# Fitting a helical minibinder to an Lpp-LpqN domain

The binder covered a surface formed by β-strands and adjoining loops of an Lpp-LpqN domain-containing protein, where hydrophobic side chains lie among polar and charged ones.

Target sequence: MPTEEQLAYDLLRRTDYGRVATSMRALPFLAVARHVVVEGRILLRMHRGFGYHQACVGSVVAYGADNLSTETARDGQWTVQFVGMCETFTPTTRDLELFGPTPHYVDGDLFDPVYLRIDPQLAKVHTLTRAGDGASRALTPVGGPARCYSVSPSPP

Starting 87-residue minibinder: NKEAELFIRQTLITDLLIAQVLRFLPKAKKDDDDEDEDKKIKKELIDSLKDNIKETKKIAKDSSDEYKEVLEENVETLEEYIKILEQ

Here is the predicted structure of the unmutated complex.
């Protein structure tokens, strides 16, 4: 049986982009990053020119991805969140291959990659069910990643 | 979809705050002589948790039932951490 942590990584691998949340002088900032999952770590690629990576390095961050914009989510809608320490790292050739090509420009500037690594300490999965049905909850989803509902204590 | 965007943003900020609390709690137990600094950090954490609770409640009020359910759960979790910090 997969753990909630294994499920969270499996869901994260289904996506290419997510949002990192960090704090800068008591203000939360969200930045988009390209991610890959390698050996229990989340590797990020961001545009250095925005400077958001500076708030992430040496800090605890939250990182999340979802399928909520996908109206055709056959396996249901989900979010996944990770929390952990974030540091810069030098990507290997294999890491660069996993990230794939970079955009050439971002907001009119040349894309300038910076690479960060998150070592997750916590992982959380929310599965979102159609609203309004206490009875509908009894129709236990089959074949989906969610094996517990979000209104209970955090799933194992 | 603006509703989903608010939900994602607020949930991720909640997770960040929980992480900050969890990092603080072991330190508060092991302190030797930083009692005044810990009081400042604790107060800042409590204030941040309260602000996030207020924003999460505003978003939940206007949210679809499935999002509201999770946002209200987040509020309850943050309230528990405030109680722990205030003990």
């Amino acid at each position: 049986m997969p753990t909630e942590e294994q499920l969270a990584y499996d869901l994260l691998r289904r996506t290419d982009y997510g949002r990192v949340a960090t704090s800068m002088r008591a203000l939360p900032f969200l930045a988009v990053a390209r991610h890959v999952v390698v050996e229990g770590r989340i590797l990020l690629r961001m545009h250095r020119g925005f400077g958001y990576h500076q708030a992430c390095v040496g800090s605890v961050v939250a990182y999340g991805a979802d399928n909520l914009s996908t109206e055709t989510a056959r396996d249901g809608q989900w979010t996944v969140q990770f929390v952990g320490m974030c540091e810069t790292f030098t990507p290997t050739t294999r890491d660069l291959e996993l990230f794939g090509p970079t955009p050439h420009y971002v907001d009119g500037d040349l894309f300038d990659p910076v690479y960060l690594r998150i070592d997750p300490q916590l992982a959380k999965v929310h599965t979102l069910t159609r609203a309004g049905d206490g009875a509908s909850r009894a129709l236990t989803p089959v074949g989906g990643p969610a094996r517990c509902y979000s209104v209970s204590p955090s799933p194992p | 979809n603006k509703e989903a965007e608010l939900f994602i943003r607020q949930t991720l900020i909640t997770d960040l705050l929980i992480a900050q609390v969890l990092r603080f709690l072991p330190k508060a137990k092991k302190d030797d002589d930083d009692e005044d600094e810990d009081k400042k950090i604790k107060k800042e954490l409590i204030d941040s948790l309260k602000d996030n609770i207020k924003e999460t409640k505003k978003i939940a009020k206007d949210s679809s039932d499935e999002y509201k359910e999770v946002l209200e759960e987040n509020v309850e979790t943050l309230e528990e951490y405030i109680k722990i910090l205030e003990q």

All structures and outcomes were computed from models of the interface, not measured. Each round applied several mutations to the running best binder, so explanations involving any single mutation are inferences.

## Helix 1 and the flanking helix 3

Round 1 made A4L, I8Q and L16I in helix 1. A4 had touched target L68; I8, target R19, D66 and L68; and L16, target A21, T22 and V61. The variant was predicted to grip far more loosely than the running best. It could not be placed reliably, perhaps because a polar glutamine and a β-branched isoleucine disturbed the packing.

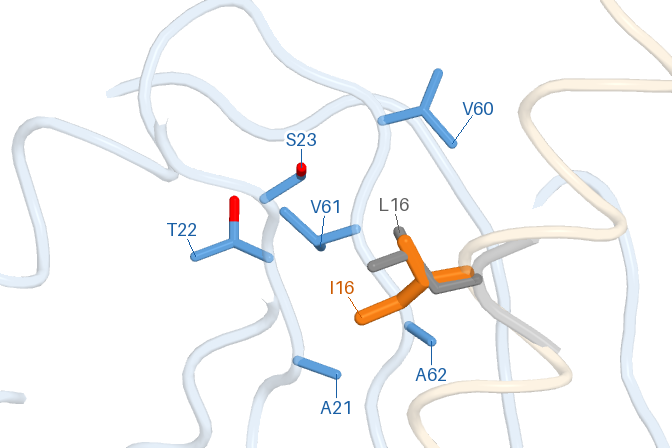
L16I overlaid on the earlier pose near target A21, T22 and V61, with the old side chain gray, the new orange and target residues blue. Only one of the repeated predictions is pictured each time, with dashes for its possible hydrogen bonds; the text follows the consensus of the predictions, so the two can differ.

Round 2 combined A4L, beside target L68, with L22A and Y67E. L22 had grazed target L122, and Y67 in helix 3 had rested on target L128. The substitutions greatly reduced predicted affinity. No dependable pose emerged; glutamate probably suited the target leucine less than an aromatic ring did.

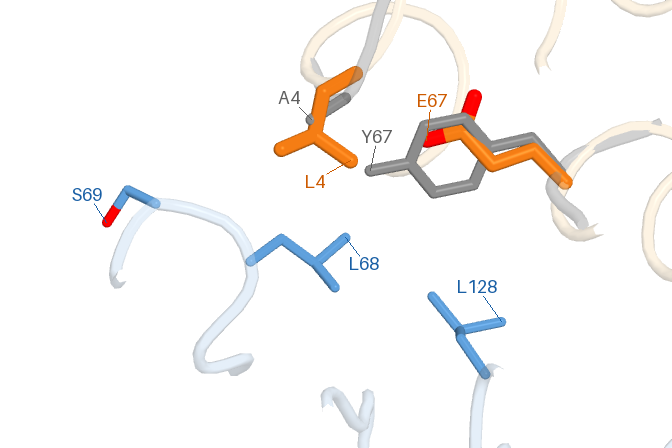
Y67E and A4L overlaid on the earlier pose near target L68 and L128.

Round 3 introduced E5P, T11N, V70I and E73Y. E5 and T11 had brushed target R19 and Q81, respectively, V70 had met target H126, and E73 lacked a steady partner. The binder was expected to be far less able to bind. Its placement was uncertain, and proline, lacking an amide hydrogen, may have disrupted helix 1.

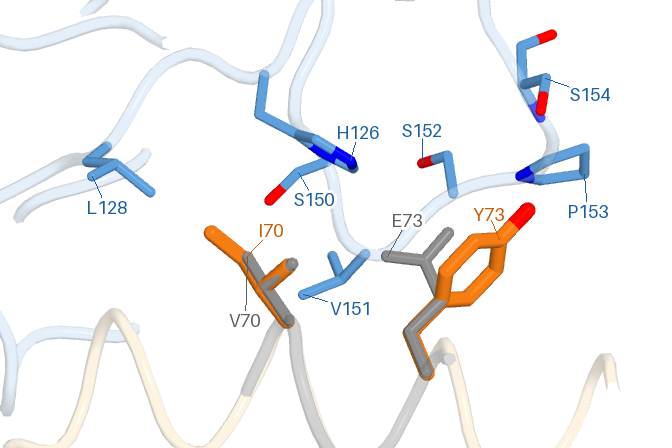
V70I and E73Y overlaid on the earlier pose near target H126 and L128.

Round 4 made R9Y, L16Y, E69T and V70Y. R9 had touched target L30; L16, target A21, T22 and V61; V70, target H126; and E69, nothing consistently. Modelled binding fell far short of the running best. No reliable complex formed, possibly because tyrosine overfilled the space L16 had occupied.

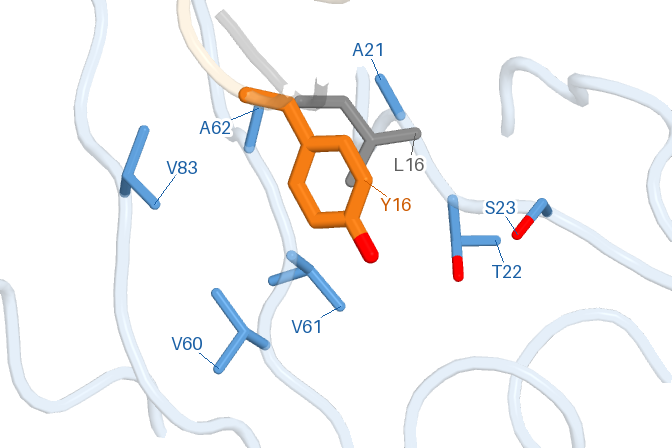
L16Y near target A21, T22 and V61.

Round 5 tried D15S, A19E, E66L and Y67W. D15 had touched target Q81 and formed a salt bridge with target K124, while A19, E66 and Y67 had met target V83, T129 and L128, respectively. The predicted grip was far looser. The pose was unresolved, but a charge beside valine or an oversized tryptophan could have been responsible.

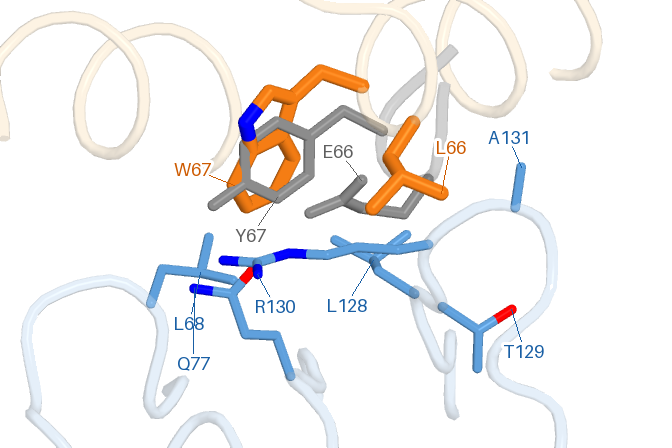
E66L and Y67W near target L128 and T129.

Round 6 made E5Q, E66D and Y67G, at residues that had grazed target R19 and rested on target T129 and L128, respectively. The substitutions reduced computed affinity. The binder shifted, Q5 and G67 had no steady contacts, and D66 only brushed target L128 and T129. Losing the tyrosine ring plausibly removed support for helix 3.

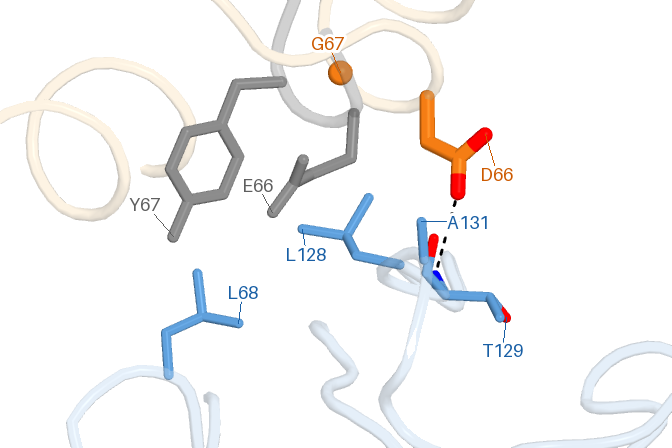
E66D and Y67G near target L128 and T129.

## The strands around target Q81

Round 7 applied Q10L, T11S and D15A to helix 1. Q10 had no steady partner, T11 had grazed target Q81, and D15 had engaged target Q81 and K124. The binder was predicted to be better able to bind, and all three mutations were carried forward. In a shifted pose, A15 kept the packing but lost the salt bridge, S11 still grazed target Q81, and L12 replaced I13 against target L30. Alanine, which favors helices and is easier to bury than aspartate, may have outweighed the lost charge pair.

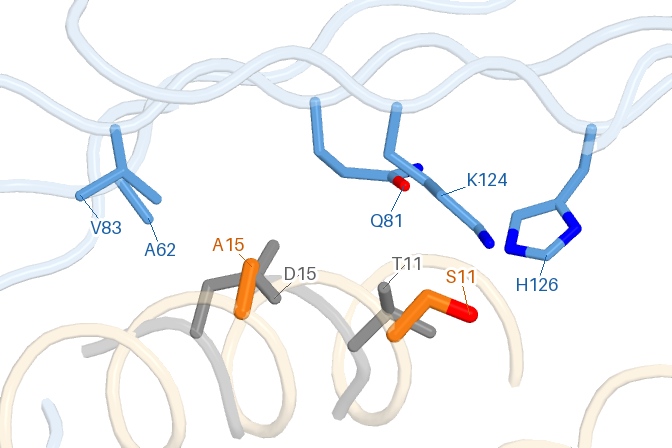
D15A and T11S near target Q81 and K124.

Round 8 made L12H, R23Y and E66K. L12 had nestled among target R19, A21, L30, A62, Y63 and Q81, R23 had met target V60, and E66 had skimmed target L128 through R130. Predicted binding underperformed the running best. H12 hydrogen-bonded to the backbone of target R19 and G64 but left target A21, A62, Y63 and Q81. Y23 stayed on target V60, and K66 hydrogen-bonded to target Q77. The polar bonds apparently could not replace leucine's packing.

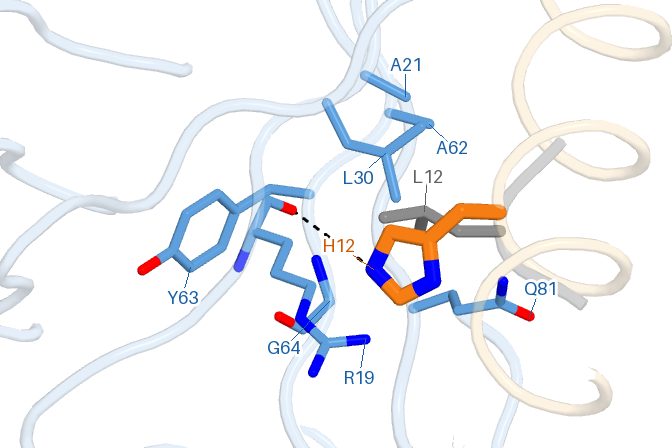
L12H among target R19, A21, A62 and G64.

## The rim of the interface

Round 9 tried F7I, R9F and L22W. F7 had lain against target L68, T79 and L128, R9 against target L30, and L22 against target L122. The variant was expected to grip far more loosely. It had no trustworthy pose; isoleucine may have lacked phenylalanine's reach, or the new rings may have crowded the rim.

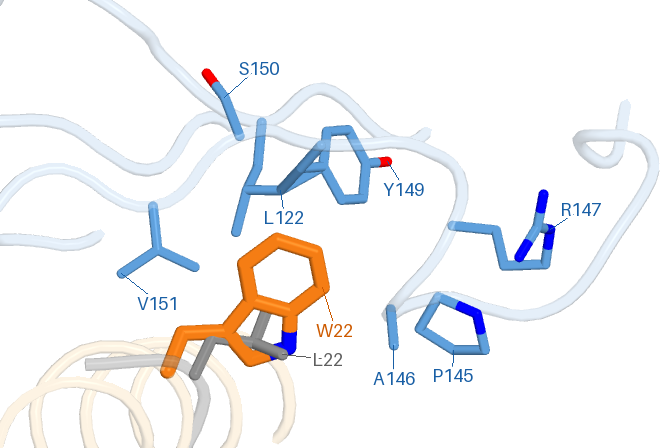
L22W overlaid on the earlier pose near target L122.

Round 10 combined R23F, V70I, E73A and Y81F. R23 and V70 had touched target V60 and H126, respectively, E73 had formed a salt bridge with target K124, and binder Y81 had no steady contact. The substitutions lowered predicted affinity. F23 kept its partner and I70 added target L128, but the binder shifted and F7 lost that same leucine. Removing the salt bridge may have contributed.

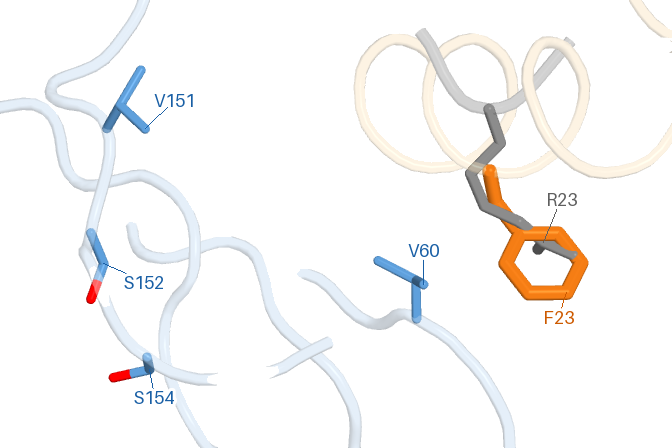
R23F near target V60.

Round 11 introduced R9E, T14A, E44D and N74D. R9 had rested on target L30 and N74 had grazed target H126, while T14 and E44 (helix 2) lacked steady partners. The binder was modelled as better able to bind and became the running best. E9 retained target L30, I13 regained it, and D74 brushed target K124. S11 gained hydrogen bonds to target Q81, one involving backbone, although E5 lost a salt bridge to target R19. The benefit possibly came indirectly, through better seating of helix 1.

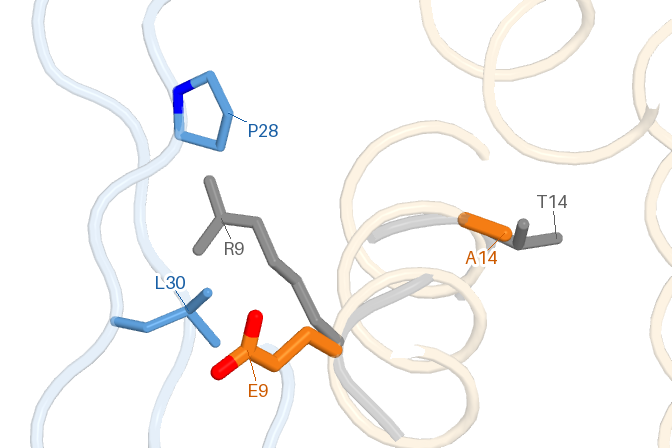
R9E and T14A with target P28 and L30.

Round 12 made A4M, D65P and V70F. A4 had touched target L68, V70 target H126, and D65 nothing consistently. Computed binding roughly paralleled the running best, which was retained. M4 added target S69 and F70 added target T127 and L128, but F7 lost target L128 and Y67 lost target L68. Gains and losses seemingly cancelled.

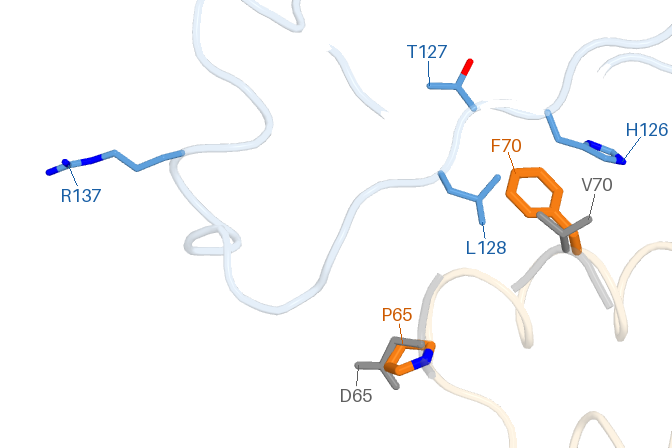
V70F and D65P with target H126, T127 and L128.

## Along helix 1, between target V60 and R19

Round 13 tried A19G, K40E and N52T. A19 had sat against target V83, whereas K40 and N52, in helix 2, had no steady contacts. The variant was predicted to grip more tightly, and its mutations were kept. G19 only skimmed target V60 and V83, but L22 now packed against target L122 and R23 against target M85. Removing a methyl group may have let the helix settle closer.

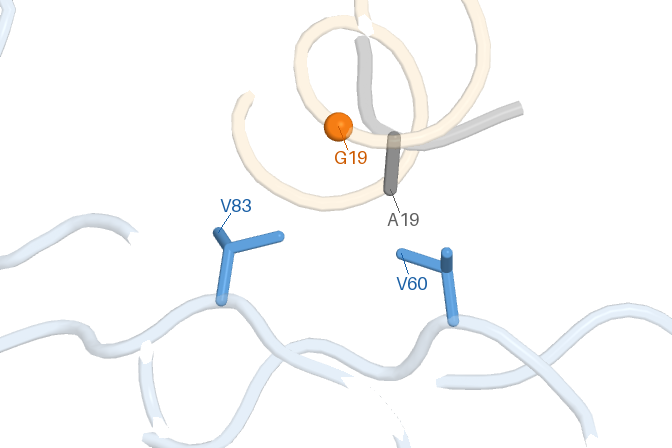
A19G near target V60 and V83.

Round 14 made E5R, L12F and E80S. E5 had grazed target R19, L12 had contacted target R19, A21, A62, Y63 and Q81, and E80 lacked a partner. The substitutions sharply reduced predicted affinity. F12 added target L30 and G64, yet the binder moved, I8 left target R19, and S11 lost its hydrogen bonds. The larger ring probably displaced helix 1.

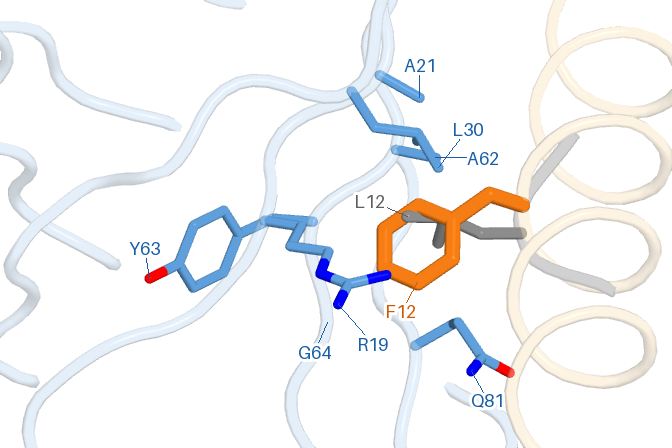
L12F among target A21, L30, Y63 and Q81.

Round 15 combined F7I, L12Q, G19A and E73Y. F7 had met target L68, L12 had filled the patch around target A21, G19 had skimmed target V60 and V83, and E73 had no steady contact. The binder was expected to be far less able to bind. No reliable pose remained, plausibly because glutamine was too polar for leucine's site.

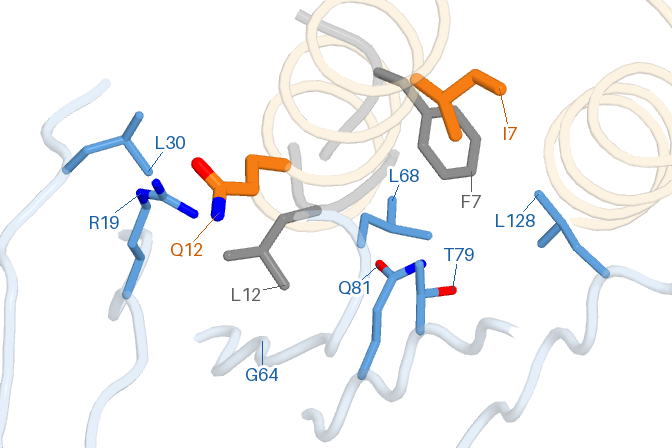
L12Q and F7I with target R19, L68 and Q81.

Round 16 introduced S11N, R23Y and D32E. S11 had hydrogen-bonded to target Q81, R23 had lain on target V60 and M85, and loop residue D32 had no steady partner. Predicted binding about matched the running best, which stayed unchanged. N11 kept a hydrogen bond but lost the backbone one, while Y23 preserved arginine's contacts and added target Q121, suggesting an even trade.

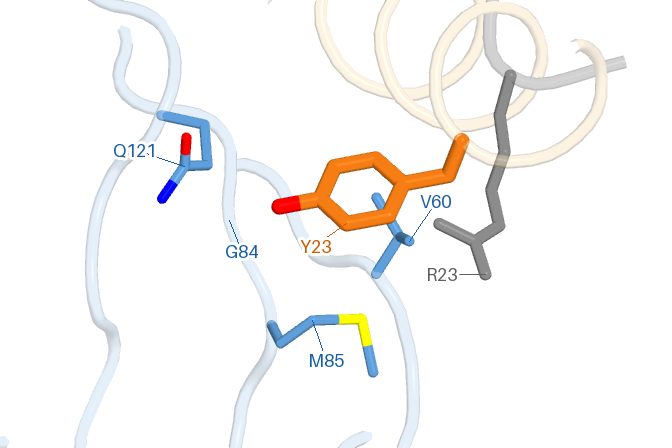
R23Y near target V60, M85 and Q121.

## The interface as a whole

The overall best came from round 13 and was predicted to bind far better than the start. It carried R9E, Q10L, T11S, T14A, D15A, A19G, K40E, E44D, N52T and N74D.

Final sequence: NKEAELFIELSLIAALLIGQVLRFLPKAKKDDDDEDEDKEIKKDLIDSLKDTIKETKKIAKDSSDEYKEVLEEDVETLEEYIKILEQ

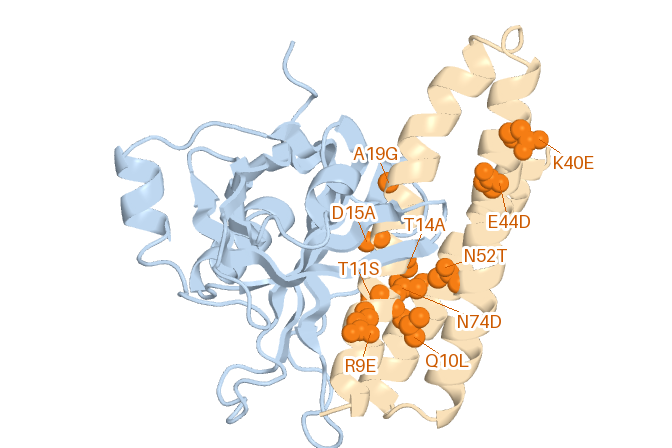
The final complex, with the target pale blue, the binder pale orange and side chains differing from the start as orange spheres.

The predictions favored an aliphatic ridge on helix 1: I8 against target R19, D66 and L68, L12 against target A21, A62 and Y63, I13 against target P28 and L30, and L16 against target T22 and V61. Around it they favored small residues at binder positions 15 and 19, and a compact hydrogen-bonding residue at 11, facing target Q81. At the edges, aromatic F7 and Y67 covered target L68, Y67 also reached target L128, V70 met target H126, L22 met target L122, and Q20 hydrogen-bonded to target S23.

Binder positions 4, 23 and 70 accepted larger side chains in some combinations, without net gain. Although no mutation was tested alone, the predictions disfavored variants with polar or aromatic replacements for L12, substitutions of F7, L16 or Y67, or proline early in helix 1. Overall, they favored a closely seated helix over added bulk.